Client: The target is a nuclear transport factor 2 family protein from Alphaproteobacteria: MLIYTEMEAAMRTDDADRYAALLAENFEYVRHKSQDTIGREAMRNLLTKVWRPGNRTIEDLRCLYENDDILVVHTTLSFASGSREGAMIVHHKRDGLIVRAESGVSDLSDGARPGSVPQRIPTHSAAPGSGPIPHETSI

The starting minibinder is: FRERYRGLSEEERDRELRKMVERVRRKHPGDPKVKEKIALAKMIYDYSKSEENFLDAMDILNALL

Computed backbone of the complex, before any changes:
Amino acid sequence: MLIYTEMEAAMRTDDADRYAALLAENFEYVRHKSQDTIGREAMRNLLTKVWRPGNRTIEDLRCLYENDDILVVHTTLSFASGSREGAMIVHHKRDGLIVRAESGVSDLSDGARPGSVPQRIPTHSAAPGSGPIPHETSI
Amino acid sequence: FRERYRGLSEEERDRELRKMVERVRRKHPGDPKVKEKIALAKMIYDYSKSEENFLDAMDILNALL
């Protein structure tokens, strides 16, 4: 069962309950940086607090791949603070529900990185020539 | 409670969050429900590191003291 369309709708409307409905009862979210894990109810609480109107802007949101077992999403967010980030999120599915999500997040606040802004693409294919942003990111 | 923590720099907020996490851990050693609440608070703050997220994270931790 493909779920990306429903997930996108929840994310674009800041609807934490709608997003949580895609999660299995045994859902586990893992932050790679800290190795912390939270379950379904804690995830709903997290999104309820951080998905406030005006708190973030979705600059990019794409399904990179989905089949019955996984959903890979890329997103670029900007926040009211002026910071920006890119995230790659891998969702593992069972019976059309997400049982585990793992995320990698990159800081995109490029004003602090003169001379170089490599794009961190979800398919780190090591094919930068096909990448959207040249290394010279004098962008 | 929240008013005591307004106006801090990001470095000060990072420090205060770490201090509060350690207080909660000492009060509830090995409690898996508390461990998850700590993880939740840290994820709220790390989402965008705004003052509002910091205060929300601190509220969660304070309720466990």

Consultant: All structures and outcomes here are computed, not measured, and real binding may differ.

Client: Does Ala39→Leu strengthen the binder's hold on the target?

Consultant: No, predicted binding gets much weaker. Ala39, in the binder's second helix, rests against target Asp36. The mutant has no reliable placement, perhaps because leucine needs more room.

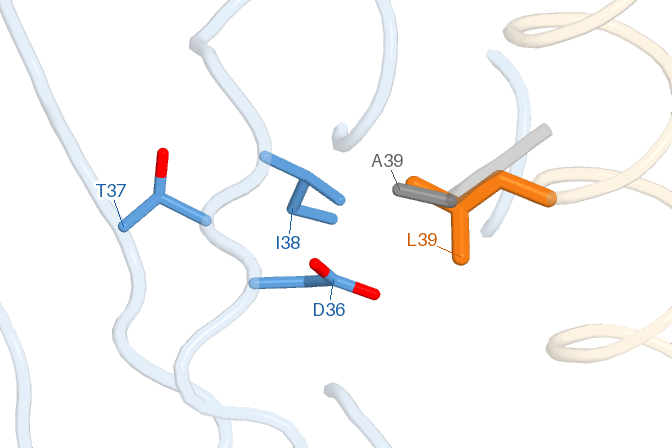
Ala39→Leu near target Asp36, Thr37 and Ile38, with the old side chain gray, the new one orange and target residues blue. In every panel, a dashed line is a polar contact in that particular model; the description keeps to bonds found in a majority of the models.

Client: After Glu36→Ile + Glu52→Arg, does binding go down?

Consultant: Yes, it is predicted to fall sharply, with no dependable pose. Binder Glu36 lies against target Ile38 and Ala42 and hydrogen-bonds to the Gly39 backbone, which isoleucine's side chain cannot do. Binder Glu52, in the third helix, touches target Arg52, which could repel another arginine.

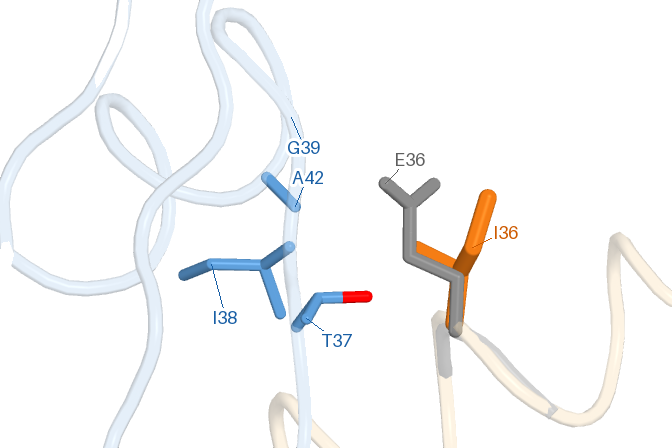
Glu36→Ile, overlaid on the earlier pose, near target Ile38, Gly39 and Ala42.

Client: Is Glu52→Tyr an improvement?

Consultant: No, a large predicted regression, and the placement becomes uncertain. Tyrosine removes a negative charge beside target Arg52, which suggests that the charge matters.

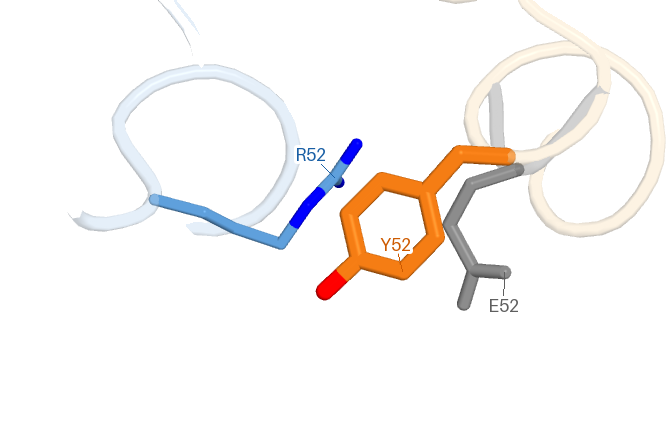
Glu52→Tyr, overlaid on the earlier pose, beside target Arg52.

Client: How does Asn53→His + Asp56→Asn fare against the working design?

Consultant: Far worse in the prediction, with no trustworthy pose. Both third-helix residues hold target Arg52, Asn53 by a hydrogen bond and Asp56 by a salt bridge. Disturbing either could be responsible.

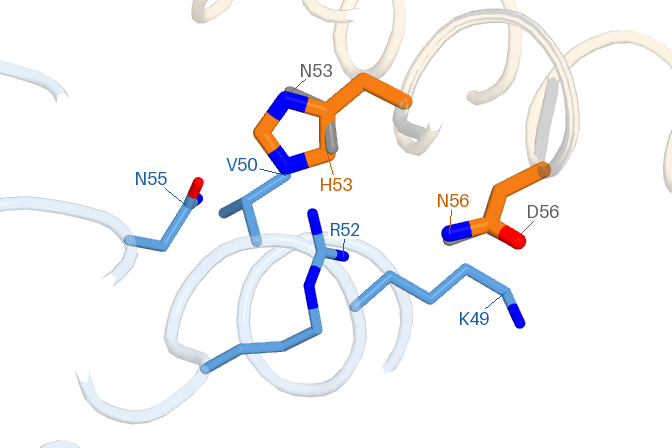
Asn53→His + Asp56→Asn, overlaid on the earlier pose, near target Lys49 and Arg52.

Client: Does Tyr47→Leu undermine what the working design does well?

Consultant: Yes, severely: the model finds no convincing pose. Binder Tyr47, in the second helix, nestles against target Val50, Arg56 and Phe79 and hydrogen-bonds to Trp51 and Arg56. Leucine has neither the ring nor the hydroxyl, so it probably cannot anchor there.

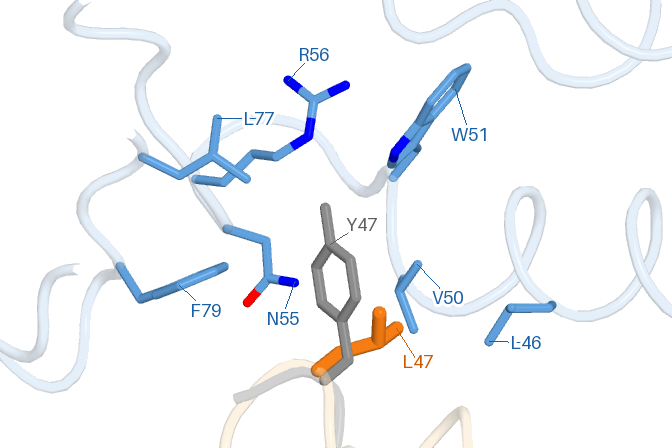
Tyr47→Leu, overlaid on the earlier pose, among target Val50, Trp51, Arg56 and Phe79.

Client: Does Glu36→Lys + Glu52→Pro make this a weaker binder?

Consultant: Yes, much weaker as modelled, with no settled placement. Lysine cannot accept glutamate's hydrogen bond from the target's Gly39 backbone, and proline removes the acid beside target Arg52. Their effects cannot be separated.

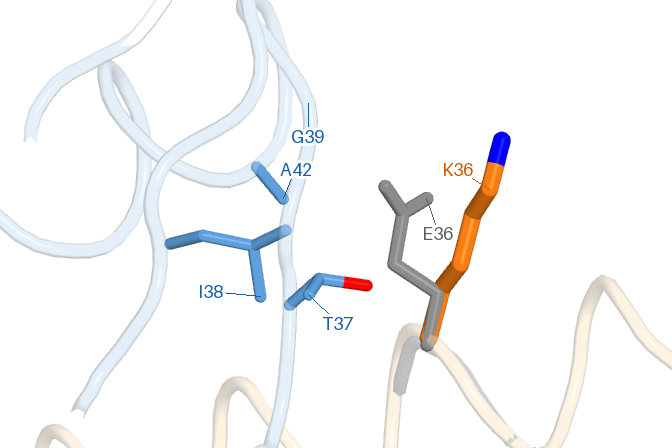
Glu36→Lys, overlaid on the earlier pose, near target Ile38, Gly39 and Ala42.

Client: Does Ala39→Glu + Met43→Ile strengthen binding?

Consultant: No, expected binding is far weaker and the pose unreliable. Glutamate brings a like charge toward target Asp36. Binder Met43 reaches target Tyr29, Arg31, Asp36, Ile38 and Leu46, a patch that shorter, branched isoleucine may fill poorly.

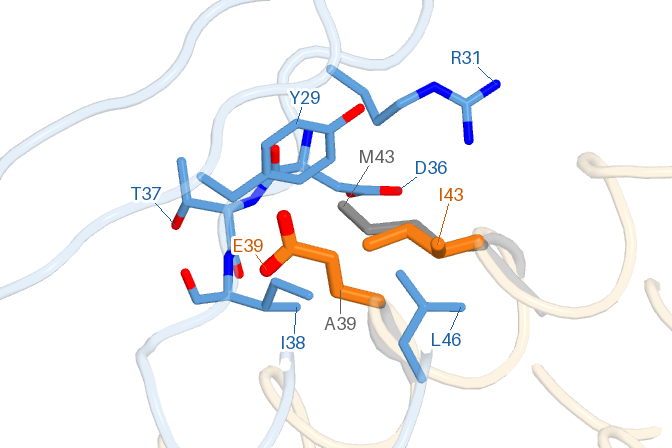
Ala39→Glu + Met43→Ile, overlaid on the earlier pose, near target Tyr29, Arg31, Asp36, Ile38 and Leu46.

Client: With Ser50→Arg + Asn53→His, does binding drop?

Consultant: Yes, steeply in the prediction, and no clear pose emerges. Binder Ser50, in the loop before the third helix, only grazes target Arg52. Arginine there may repel it, while histidine may spoil Asn53's hydrogen bond to it.

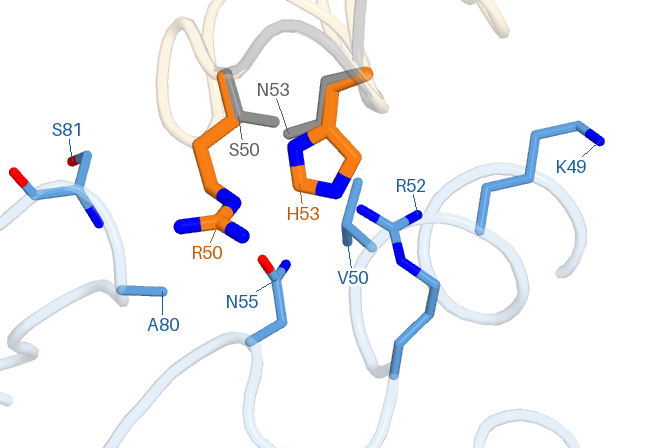
Ser50→Arg + Asn53→His, overlaid on the earlier pose, near target Arg52 and Asn55.

Client: Does Glu52→His represent an improvement?

Consultant: No, a major computed regression, without a credible pose. Histidine is polar but mostly neutral, so polarity alone seems insufficient beside target Arg52.

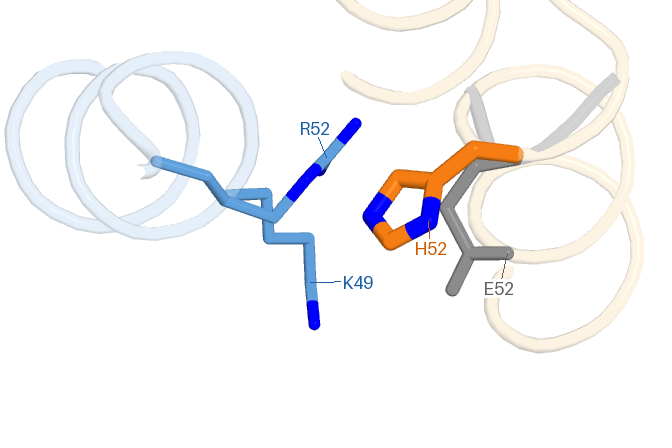
Glu52→His, overlaid on the earlier pose, near target Lys49 and Arg52.

Client: How does Glu52→Arg fare by itself?

Consultant: Far worse, by prediction. This change is enough to unsettle the pose without Ile36. Every replacement for binder Glu52 so far removes its charge, consistent with target Arg52 favoring an acid.

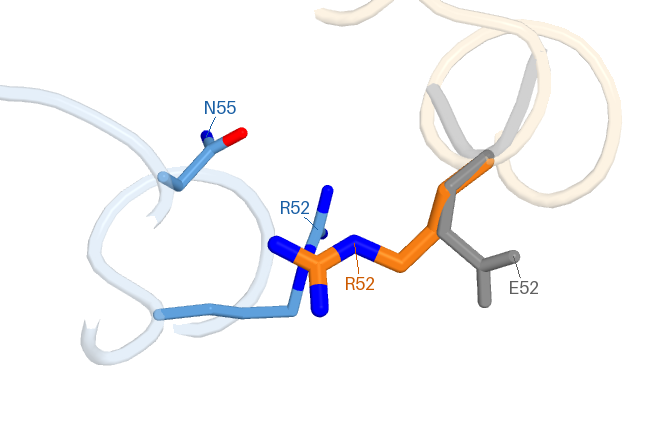
Glu52→Arg, overlaid on the earlier pose, near target Arg52 and Asn55.

Client: Does Ser50→Asp undermine the working design?

Consultant: No, it is predicted to build on it. Serine's glancing touch becomes a salt bridge with target Arg52, the likely source of the gain. Binder Lys42 also picks up a hydrogen bond to the target's Ile139 backbone, while binder Ile60 leaves target Lys49. This mutant becomes the working design.

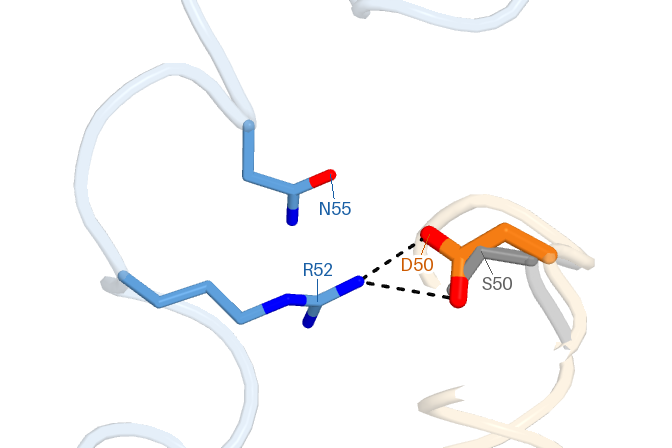
Ser50→Asp, with the old binder overlaid on the new pose, near target Arg52 and Asn55.

Client: Does Ala39→Val + Lys42→Arg weaken the binder?

Consultant: Yes, greatly, according to the model. Valine touches target Arg31 and Ile38 as well as Asp36, but the binder shifts. Arginine keeps neither Lys42's salt bridge to target Asp36 nor its hold on Ile139. Binder Lys35 pairs with Asp36 instead, and binder Glu52 loses target Arg52.

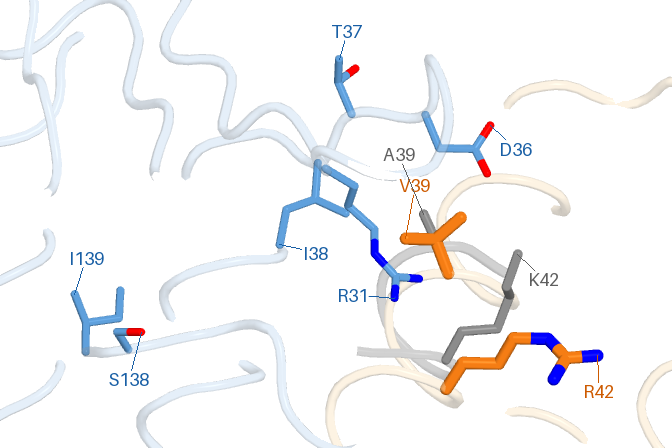
Ala39→Val + Lys42→Arg near target Arg31, Asp36, Ile38 and Ile139.

Client: Does Glu10→Tyr + Ala39→Lys strengthen binding?

Consultant: No, predicted binding is much weaker. First-helix Glu10 has no lasting target contact, and tyrosine merely brushes target Ser81. Lys39 forms a salt bridge with target Asp36 and a hydrogen bond to the Thr37 backbone, but sits near positive Arg31. The binder moves and its Glu36 loses target Ile38, Gly39 and Ala42, which may outweigh the gains.

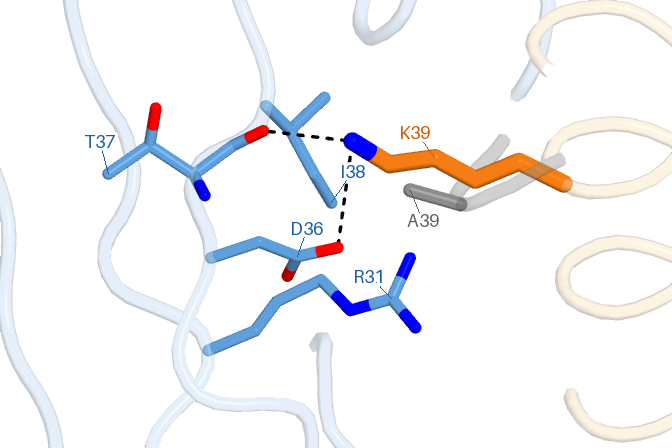
Ala39→Lys near target Arg31, Asp36 and Thr37.

Client: After Leu40→Glu, does binding go down?

Consultant: No, it stays about level in the prediction. This second-helix position keeps target Ala42 but gives up Leu46, and the pose shifts, taking binder Lys42 off target Ile139. Those contacts seem dispensable. The working design keeps Leu40.

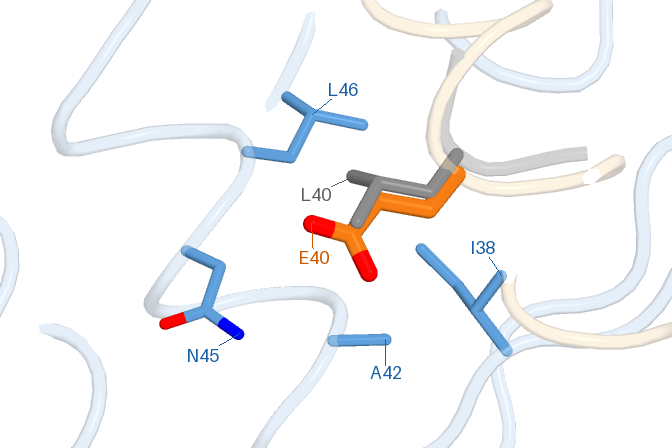
Leu40→Glu near target Ala42, Asn45 and Leu46.

Client: Is Asp56→Asn alone an improvement?

Consultant: No, a large predicted regression, with no reliable pose. In the working design, binder Asp56 lies against target Lys49. Neutralizing it may remove a useful attraction, though that contact is not a salt bridge.

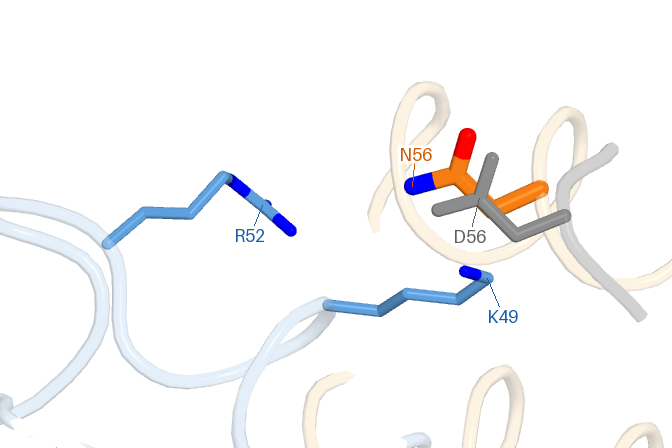
Asp56→Asn near target Lys49 and Arg52.

Client: How does Leu40→Glu + Ile44→Thr fare?

Consultant: Better, as computed. Glu40 now forms a salt bridge with target Lys49. Ile44, also in the second helix, presses on target Leu46 and Lys49, whereas threonine only skims them and Val50. Binder Ile60 regains target Lys49, and binder Lys42 releases Ile139. Since Glu40 alone is level, the smaller threonine may let the salt bridge form. Both changes enter the working design.

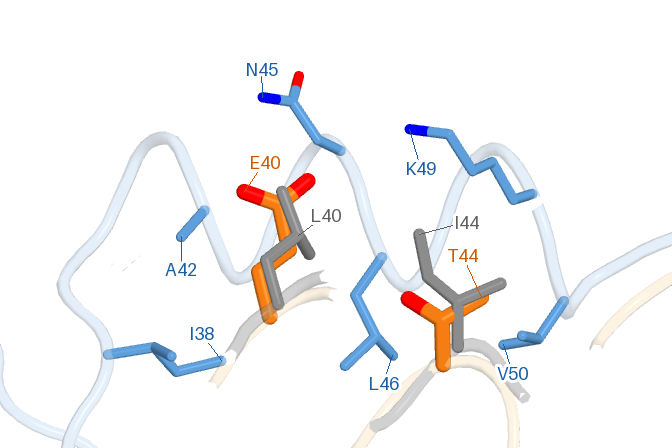
Leu40→Glu + Ile44→Thr near target Ala42, Leu46, Lys49 and Val50.

Client: Does Ala39→Lys + Lys42→Tyr undermine that design?

Consultant: Yes, heavily, in the model. Lys39 again pairs with target Asp36 close to positive Arg31. Tyr42 trades lysine's salt bridge with Asp36 for contact with target Gly131 and Pro132. The binder shifts and its Glu36 comes off the target, as in the other Lys39 mutant, which points toward that change.

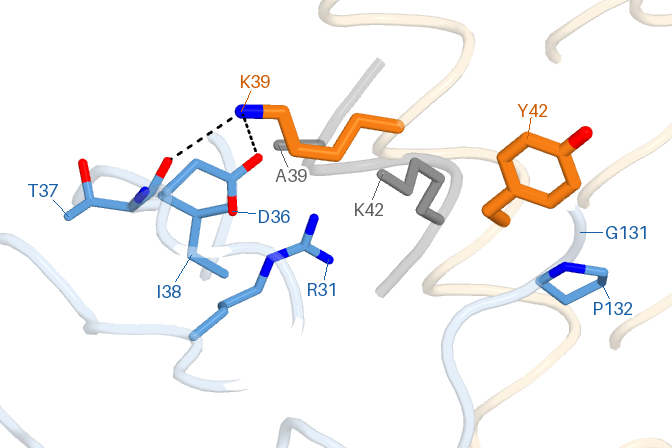
Ala39→Lys + Lys42→Tyr near target Arg31, Asp36, Gly131 and Pro132.

Client: Does Met43→Val + Lys49→Ile make the binder weaker?

Consultant: Yes, far weaker by prediction. Valine keeps target Tyr29, Ile38 and Leu46 but misses Arg31 and Asp36. The binder's loop residue 49 moves from grazing target Ser138 and Ile139 to meeting Glu85 and Asp107. The pose shifts and binder Glu36 is dislodged. Lost reach at position 43 is a plausible cause, but is not isolated.

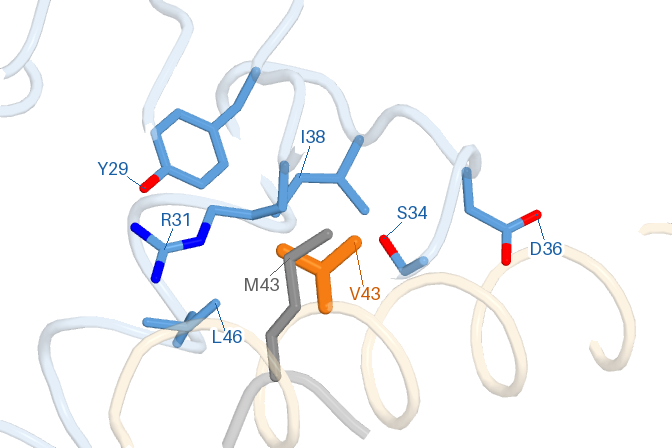
Met43→Val near target Tyr29, Arg31, Asp36, Ile38 and Leu46.

Client: Does Phe1→Met + Asp56→Asn strengthen binding?

Consultant: Yes, it is predicted to, and both changes are kept. The contacts do not explain why: binder position 1 has no steady target contact either way, and Asn56 touches target Lys49 as aspartate does. Asn56 alone does far worse before Glu40 and Thr44 arrive, so its effect may depend on them or on Met1.

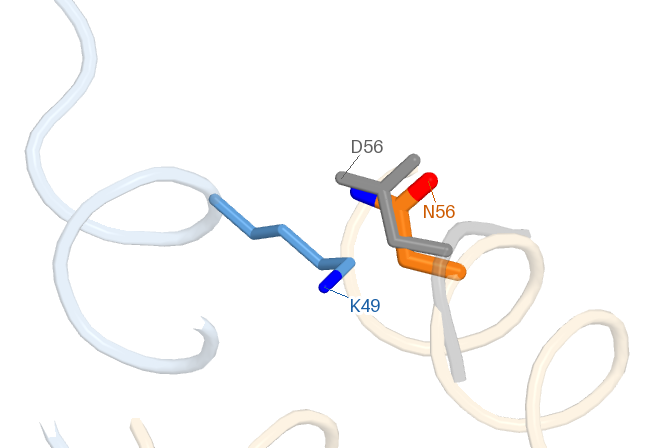
Asp56→Asn beside target Lys49.

Client: Which design is best overall?

Consultant: This last mutant, carrying Phe1→Met + Leu40→Glu + Ile44→Thr + Ser50→Asp + Asp56→Asn. It is predicted to bind far better than the start, with a confidently modelled interface: MRERYRGLSEEERDRELRKMVERVRRKHPGDPKVKEKIAEAKMTYDYSKDEENFLNAMDILNALL

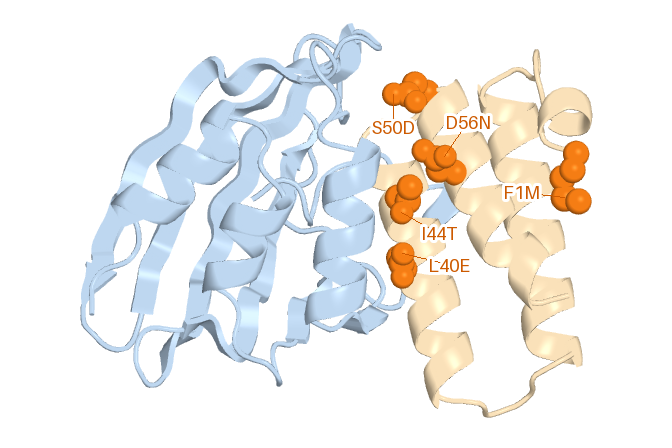
The final complex, target pale blue and binder pale orange, with side chains that differ from the start as orange spheres.

Client: What does this target want from a binder?

Consultant: The predictions favor acids around its positive residues. Binder Asp50 and Glu52, with hydrogen-bonding Asn53, hold target Arg52. Binder Glu40, accompanied by the smaller Thr44, pairs with target Lys49, and binder Asp46 with target Arg31. Position 56 depends on context.

They also favor binder Tyr47's ring and hydroxyl among target Val50, Trp51, Arg56 and Phe79, and a small Ala39 beside target Asp36. Three more binder residues look worth keeping, though they are only changed in pairs: long, flexible Met43 across target Tyr29, Ile38 and Leu46; Lys42 paired with target Asp36; and Glu36 at the target's Gly39 backbone.

They argue against enlarging position 39, replacing Tyr47 with leucine, removing the acid at 52 or bringing positive charge toward target Arg52. New contacts do not appear to pay when the binder shifts and loses its established ones.